Editing a nanobody against a DUF4180 domain-containing protein

The target is a DUF4180 domain-containing protein from Bacteria candidate phyla.

Target sequence: MQAIEKNGIRYVSGIKGSKLIEKESDVNLVMEAAYEKDADRAMLYKENLPAEFTKLASGQAGMVLHKFMTYRMKLAVVVDKEDTEKGKFAEMVTEVNMHNNLFHVFTESETAEEWLVKEN

Starting nanobody sequence: EVQLVESGGGLVQAGGSLRLSCAASGSIARSIVLRWYRQAPGKQRELVASITRLGGTKYVDSVKGRFTISRDNAENTLYLQMNSLKPEDTAVYYCWDRPSARLSDNYWGQGTQVTVSS

Computed backbone of the complex, before any changes:
Amino acid sequence: MQAIEKNGIRYVSGIKGSKLIEKESDVNLVMEAAYEKDADRAMLYKENLPAEFTKLASGQAGMVLHKFMTYRMKLAVVVDKEDTEKGKFAEMVTEVNMHNNLFHVFTESETAEEWLVKEN
Amino acid sequence: EVQLVESGGGLVQAGGSLRLSCAASGSIARSIVLRWYRQAPGKQRELVASITRLGGTKYVDSVKGRFTISRDNAENTLYLQMNSLKPEDTAVYYCWDRPSARLSDNYWGQGTQVTVSS
């Protein structure tokens, strides 16, 4: 993961092409790596996440969200535009983006960054 | 804003032990990371140990196995247990708190002297 600084705020970003999370214990490794870089905010790409992350019934999105919320690490996930257009995952995206202060889903890294570097 | 006050330093013979405390004026429970640094005369300040919000710990190789970082969130206190002390551990020890992702949001204690005699 790479540390990025903008608007006086630090976050860590996953690197495209890297698998970071396949199982629950990998979430702890990602969070510890972020803390060691003095960050409690992360941007992760779909390819950094378990293969069925965008299939809501797989439970993988819920597992990742629960861990990040438990330790209050702000998470922006960048997915493909088609993942947000229809289906149960798209419905979850709408709900979390309206109501969750620690977890949002985006289709562009630029908008994800803008959200990550806001106060609180 | 958090104020940090170290205590527990002093003079000890080689092989001895000391426990440093760092009392915080505010909550440390959600701090991103807490650290101990030390600065020996004529040297740059160096990282000694860190503990993260998740409880993960890291140590510089020279103290690994001898020093233990811990915290008590109910008492808002960070600790450094120092065993098997060596003259090379002689330094001023500082605690440091990073409560948030904001770059300007970090706090230093004033330091406590540890002197290890041969």

All structures and binding effects described here are computed predictions, not measurements.

What happens with R53H, in the binder's CDR2 loop?

Prediction: The modelled interaction gets much weaker than in the starting design, which stays the running best. Binder R53 lies against target Y35, forms a salt bridge with D40 and hydrogen-bonds to the backbone of Y71 and R72. The shorter, mostly neutral histidine touches target Y35 and Y71 but makes none of those polar links, which may be part of the cost.

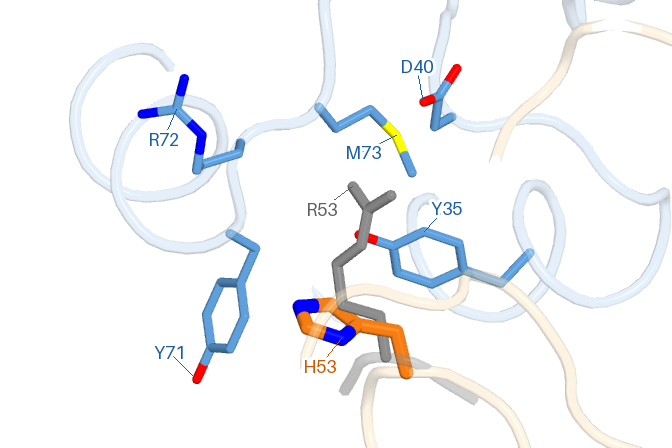
R53H beside target Y35, D40, Y71 and R72, with the old side chain gray, the new one orange and target residues blue. Throughout, dashed lines are the polar contacts of just the one model drawn; the description keeps to bonds found in a majority of the models.

What does G56S, which adds a small side chain to CDR2, do?

Prediction: Predicted binding is reduced. Binder G56 hydrogen-bonds to target E32 through its backbone. Serine also bonds to E32, but binder T52 no longer rests against that glutamate, and binder L54 loses touch with target N28.

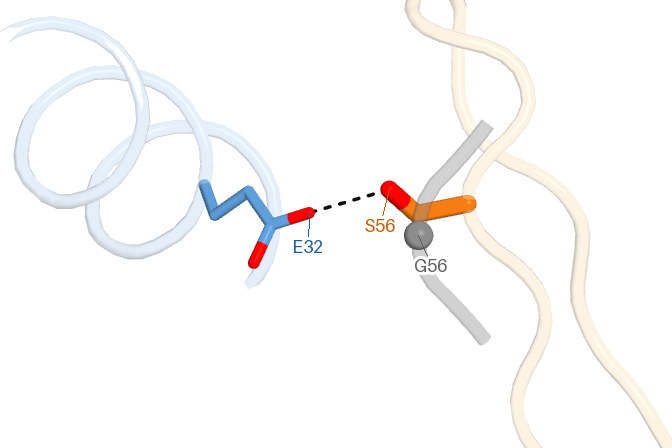
G56S beside target E32.

How does the branched side chain of G56T fare?

Prediction: This edit is predicted to be deleterious. Threonine both hydrogen-bonds to target E32 and leans on it, yet binder L54 again parts from target N28.

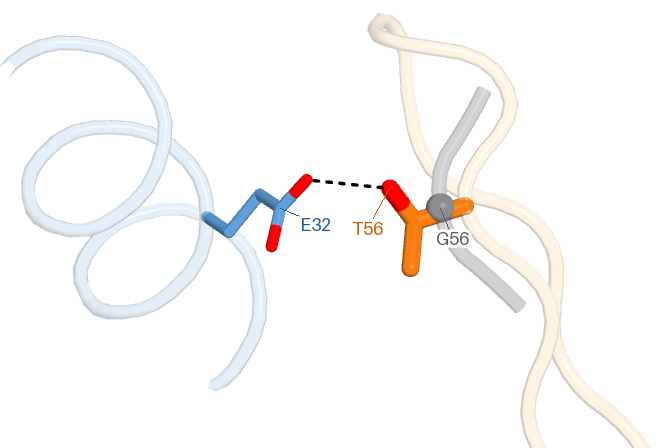
G56T beside target E32.

And a ring in the same place, G56H?

Prediction: The modelled interaction gets weaker, so glycine stays. Histidine touches target E32 without a hydrogen bond, and the contact between binder L54 and target N28 disappears once more. That shared loss suggests that a side chain here disturbs how the loop sits on the target helix.

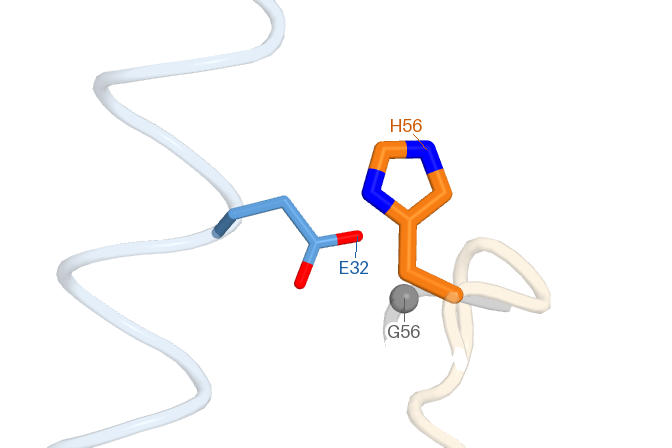
G56H beside target E32.

What comes of adding a positive charge to CDR2 with S50R?

Prediction: Predicted binding is essentially unchanged, and the edit is not kept. Binder S50 has no consistent contact with the target, whereas arginine forms a salt bridge with target E36. The cost of ordering a long side chain and stripping water from the charges may cancel the attraction.

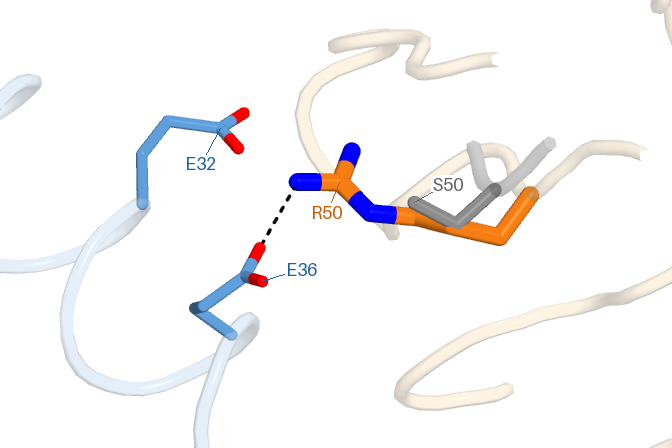
S50R with target E32 and E36.

Over in CDR3, what is the effect of A101N?

Prediction: Predicted binding is greatly reduced. Binder A101 makes a backbone-to-backbone hydrogen bond with target R10, on a strand, and touches target R41. With asparagine the nanobody cannot be placed reliably, so there are no new contacts to interpret. Its amide may fit poorly where the backbones come so close.

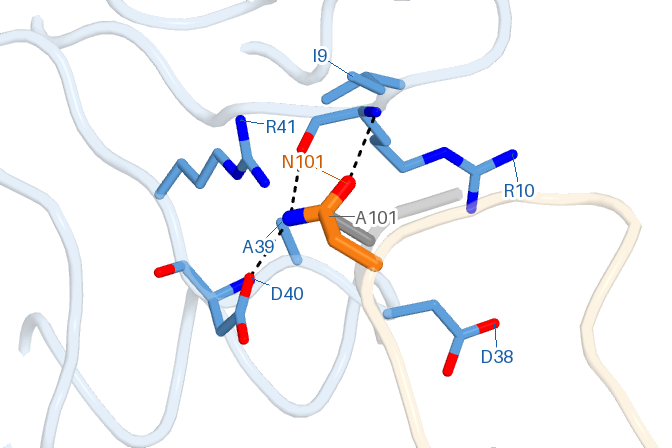
A101N among target I9, R10 and D38 to R41.

Does exchanging one positive residue for another in CDR3, R98K, matter?

Prediction: Predicted binding is improved, and the R98K design becomes the running best. Lysine sits against target D38 just as arginine does, so the differences lie elsewhere. Binder R35 gains a hydrogen bond to the backbone of target E36, and binder T52 comes into contact with E36, while binder R53 fits less closely against target D40 but keeps its salt bridge. The slimmer lysine may let its neighbours settle against the helix.

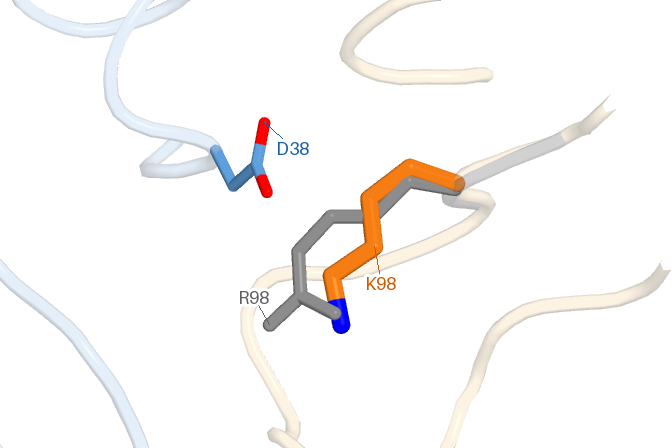
R98K beside target D38.

With K98 in place, what follows from I32A in CDR1?

Prediction: The modelled interaction gets much weaker. Binder I32 nestles against target Y35, D38, A39 and D40, where a helix gives way to a loop. The alanine variant has no dependable bound arrangement, plausibly because a methyl group leaves much of that space unfilled.

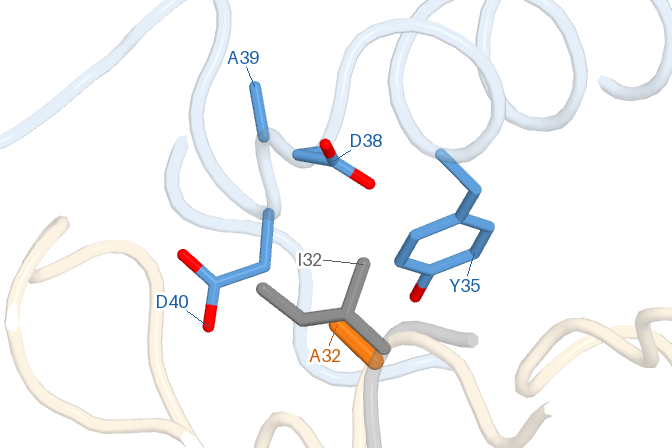
I32A with target Y35, D38, A39 and D40.

What if CDR2 trades a nonpolar side chain for a charged one, L54K?

Prediction: The edit is predicted to be strongly deleterious. Binder L54 lies on a helical patch that includes target M31, E32, Y35 and Y71, and with lysine the binder's position becomes uncertain. Despite the glutamate, the patch is largely hydrophobic, and burying a charge there is probably costly.

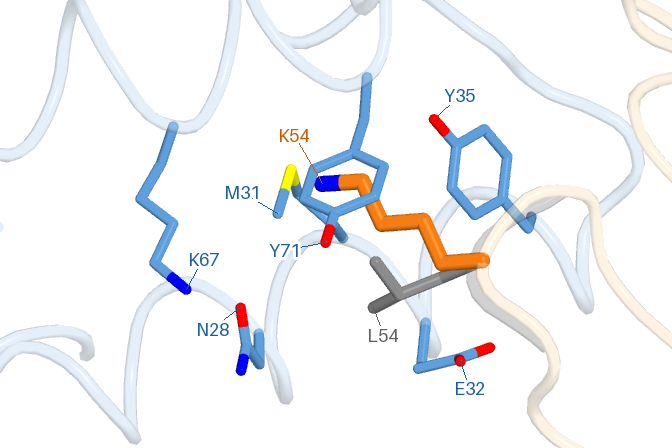
L54K, overlaid on the earlier design's pose, with target N28, M31, E32, Y35, K67 and Y71.

How does a larger residue in CDR1, I32Y, compare?

Prediction: Predicted binding is sharply reduced. Isoleucine's fit against target Y35 and the D38 to D40 loop gives way to a complex too uncertain to read. Together with the alanine trial, this suggests a site suited to a medium-sized nonpolar side chain.

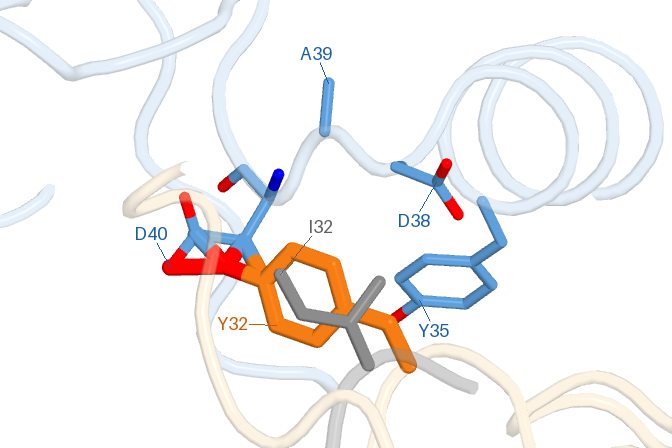
I32Y with target Y35, D38, A39 and D40.

Back in CDR3, what about A101T?

Prediction: The edit is predicted to be neutral, and alanine stays. Threonine preserves the backbone pairing with target R10, adds a hydrogen bond to that residue's backbone and touches target I9 and R41. Binder R53 also regains its close fit against target D40. The position thus accepts threonine where it rejects asparagine, but the added contacts bring no clear predicted gain.

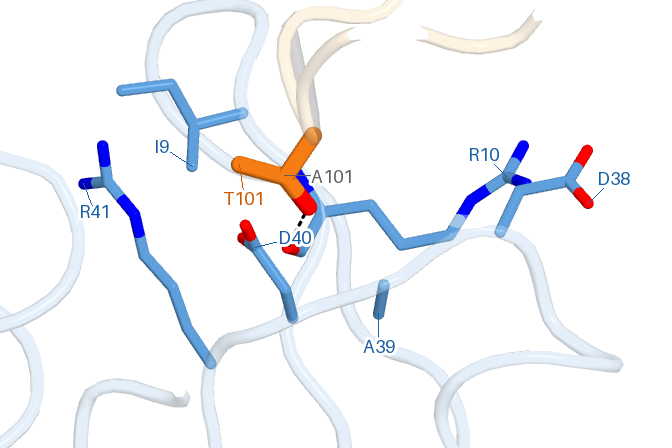
A101T among target I9, R10 and D38 to R41.

What does a short amide do in CDR2, with R53N?

Prediction: The modelled interaction gets weaker. Asparagine touches target Y35 and hydrogen-bonds to it, but gives up arginine's salt bridge to target D40 and its bonds to the backbone of Y71 and R72. The new bond apparently does not make up the difference.

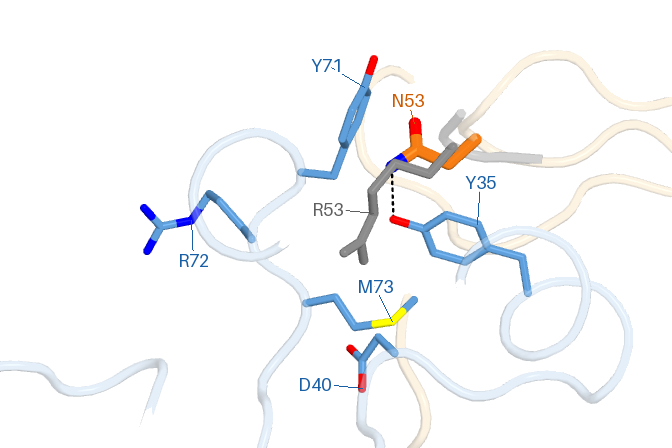
R53N with target Y35, D40, Y71 and R72.

And a phenol ring there, R53Y?

Prediction: The modelled interaction gets stronger, making R53Y/R98K the running best. Tyrosine lies against target Y35 and also gives up arginine's polar links. Elsewhere, binder A101 gains contact with target A39, and binder R30 stops pressing on target R72, though these like charges remain close. A good fit between the tyrosine rings, or eased repulsion, could contribute. Histidine also meets target Y35, however, so the contacts do not fully explain the result.

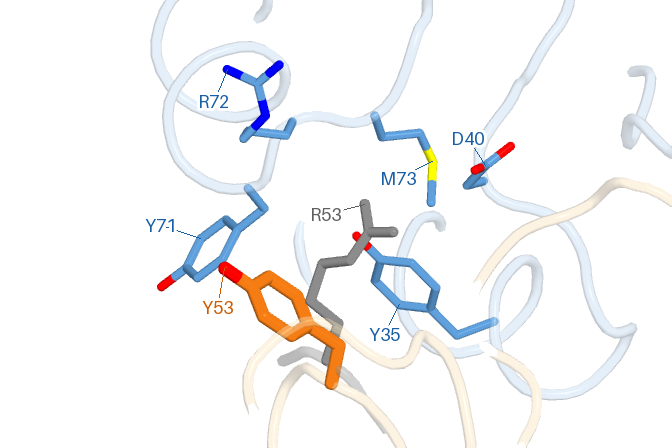
R53Y with target Y35, D40, Y71 and R72.

On this background, what does L103E in CDR3 do?

Prediction: Predicted binding is reduced. Binder L103 rests on target E5, G8 and R10 and pairs its backbone with that of G8. Glutamate keeps the backbone bond but loses the R10 contact and brings a negative charge close to target E5. Repulsion and poorer packing are the likely causes.

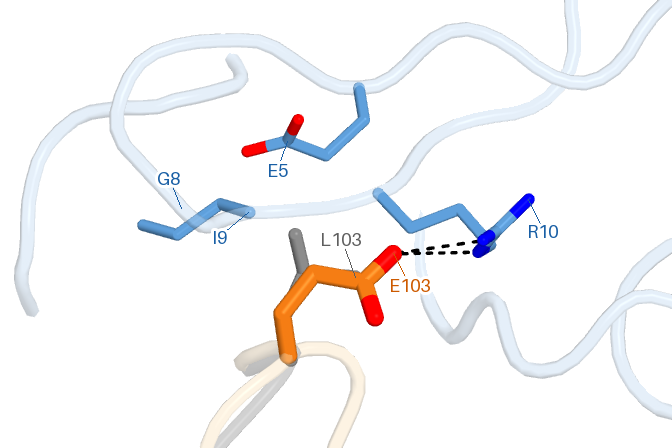
L103E with target E5, G8, I9 and R10.

What happens when T52Y puts another aromatic ring in CDR2?

Prediction: This edit is predicted to be strongly deleterious. Binder T52 hydrogen-bonds to target E32 and fits against E32, Y35 and E36. Tyrosine still touches the latter two but loses E32. The hydrogen bonds from binder G56 to target E32 and from binder R35 to the backbone of target E36 also vanish, suggesting that the ring's bulk pushes its neighbours off the helix.

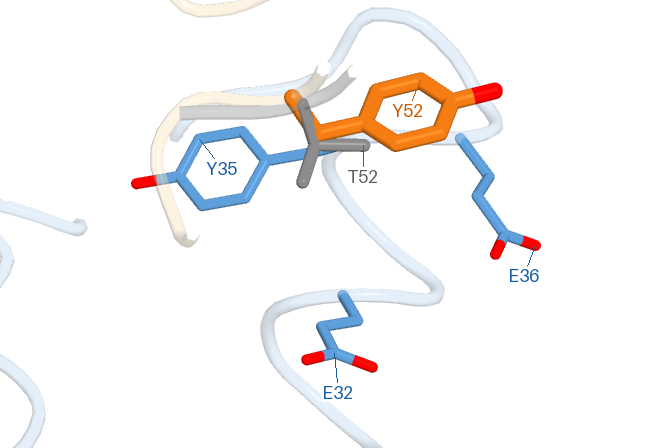
T52Y with target E32, Y35 and E36.

How does the binder respond to R35L in CDR1?

Prediction: Predicted binding is greatly reduced. Binder R35 forms a salt bridge with target D38 and a hydrogen bond to the backbone of target E36. A leucine side chain can supply neither, and no trustworthy placement of this variant emerges.

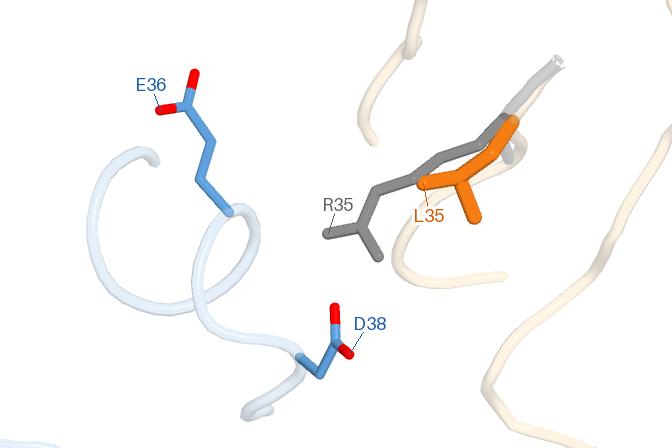
R35L, overlaid on the earlier design's pose, with target E36 and D38.

What does enlarging the CDR2 ring with Y53W do?

Prediction: The modelled interaction gets much weaker. Tryptophan lies against target Y35 just as tyrosine does, so the contacts leave the drop unexplained. Since histidine also fares poorly, the ring's exact size and shape may matter more than aromatic character.

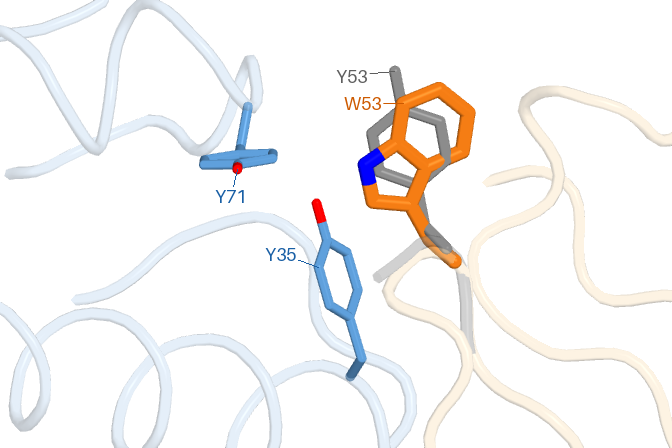
Y53W beside target Y35 and Y71.

What about exchanging positive residues in CDR1, with R35K?

Prediction: Predicted binding is sharply reduced. Lysine retains the salt bridge with target D38 but loses the hydrogen bond to the backbone of target E36. Read alongside the leucine trial, this implies that charge alone is insufficient, and that arginine's longer, forked side chain is needed to reach both partners.

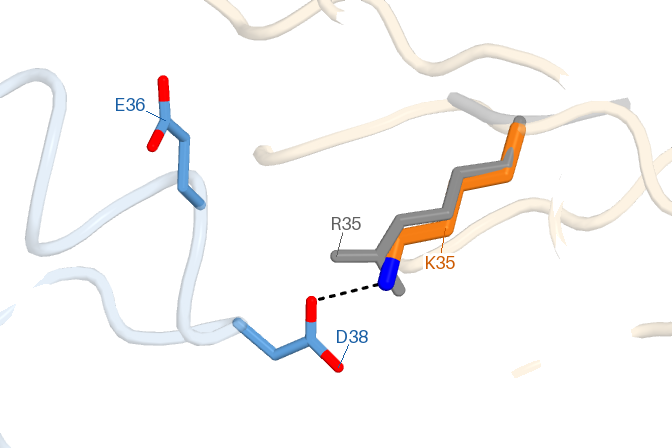
R35K with target E36 and D38.

The best design overall is R53Y/R98K. Its predicted binding is improved over the start, and its interface is modelled with moderate confidence.

Final nanobody sequence: EVQLVESGGGLVQAGGSLRLSCAASGSIARSIVLRWYRQAPGKQRELVASITYLGGTKYVDSVKGRFTISRDNAENTLYLQMNSLKPEDTAVYYCWDKPSARLSDNYWGQGTQVTVSS

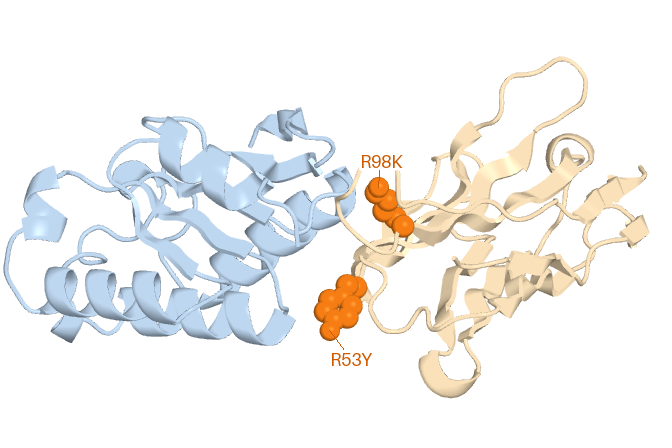
The whole complex, with the target pale blue, the binder pale orange and the side chains from R53Y/R98K as orange spheres.

What, then, does this target want from a binder? The predictions favor a close fit to the target helix bearing E32, Y35 and E36 and to the following loop around D38. On the binder, that means medium-sized nonpolar side chains at I32 and L54, an arginine at 35 that reaches both an acid and the backbone, a small hydrogen-bonding residue at T52, and glycine at 56. Among the residues tried, they prefer tyrosine at 53, against target Y35, and lysine at 98, against target D38. CDR3 adds backbone pairing with target G8 and R10, with alanine or threonine favored at binder position 101 and leucine at 103.

The predictions argue against shrinking or enlarging binder I32, bulk at 52, lysine at 54, leucine or lysine at 35, histidine, asparagine or tryptophan at 53, asparagine at 101, and an acid at 103 beside target E5. They also give no automatic reward for an extra salt bridge or hydrogen bond, so an edit is best judged by what happens across the whole interface.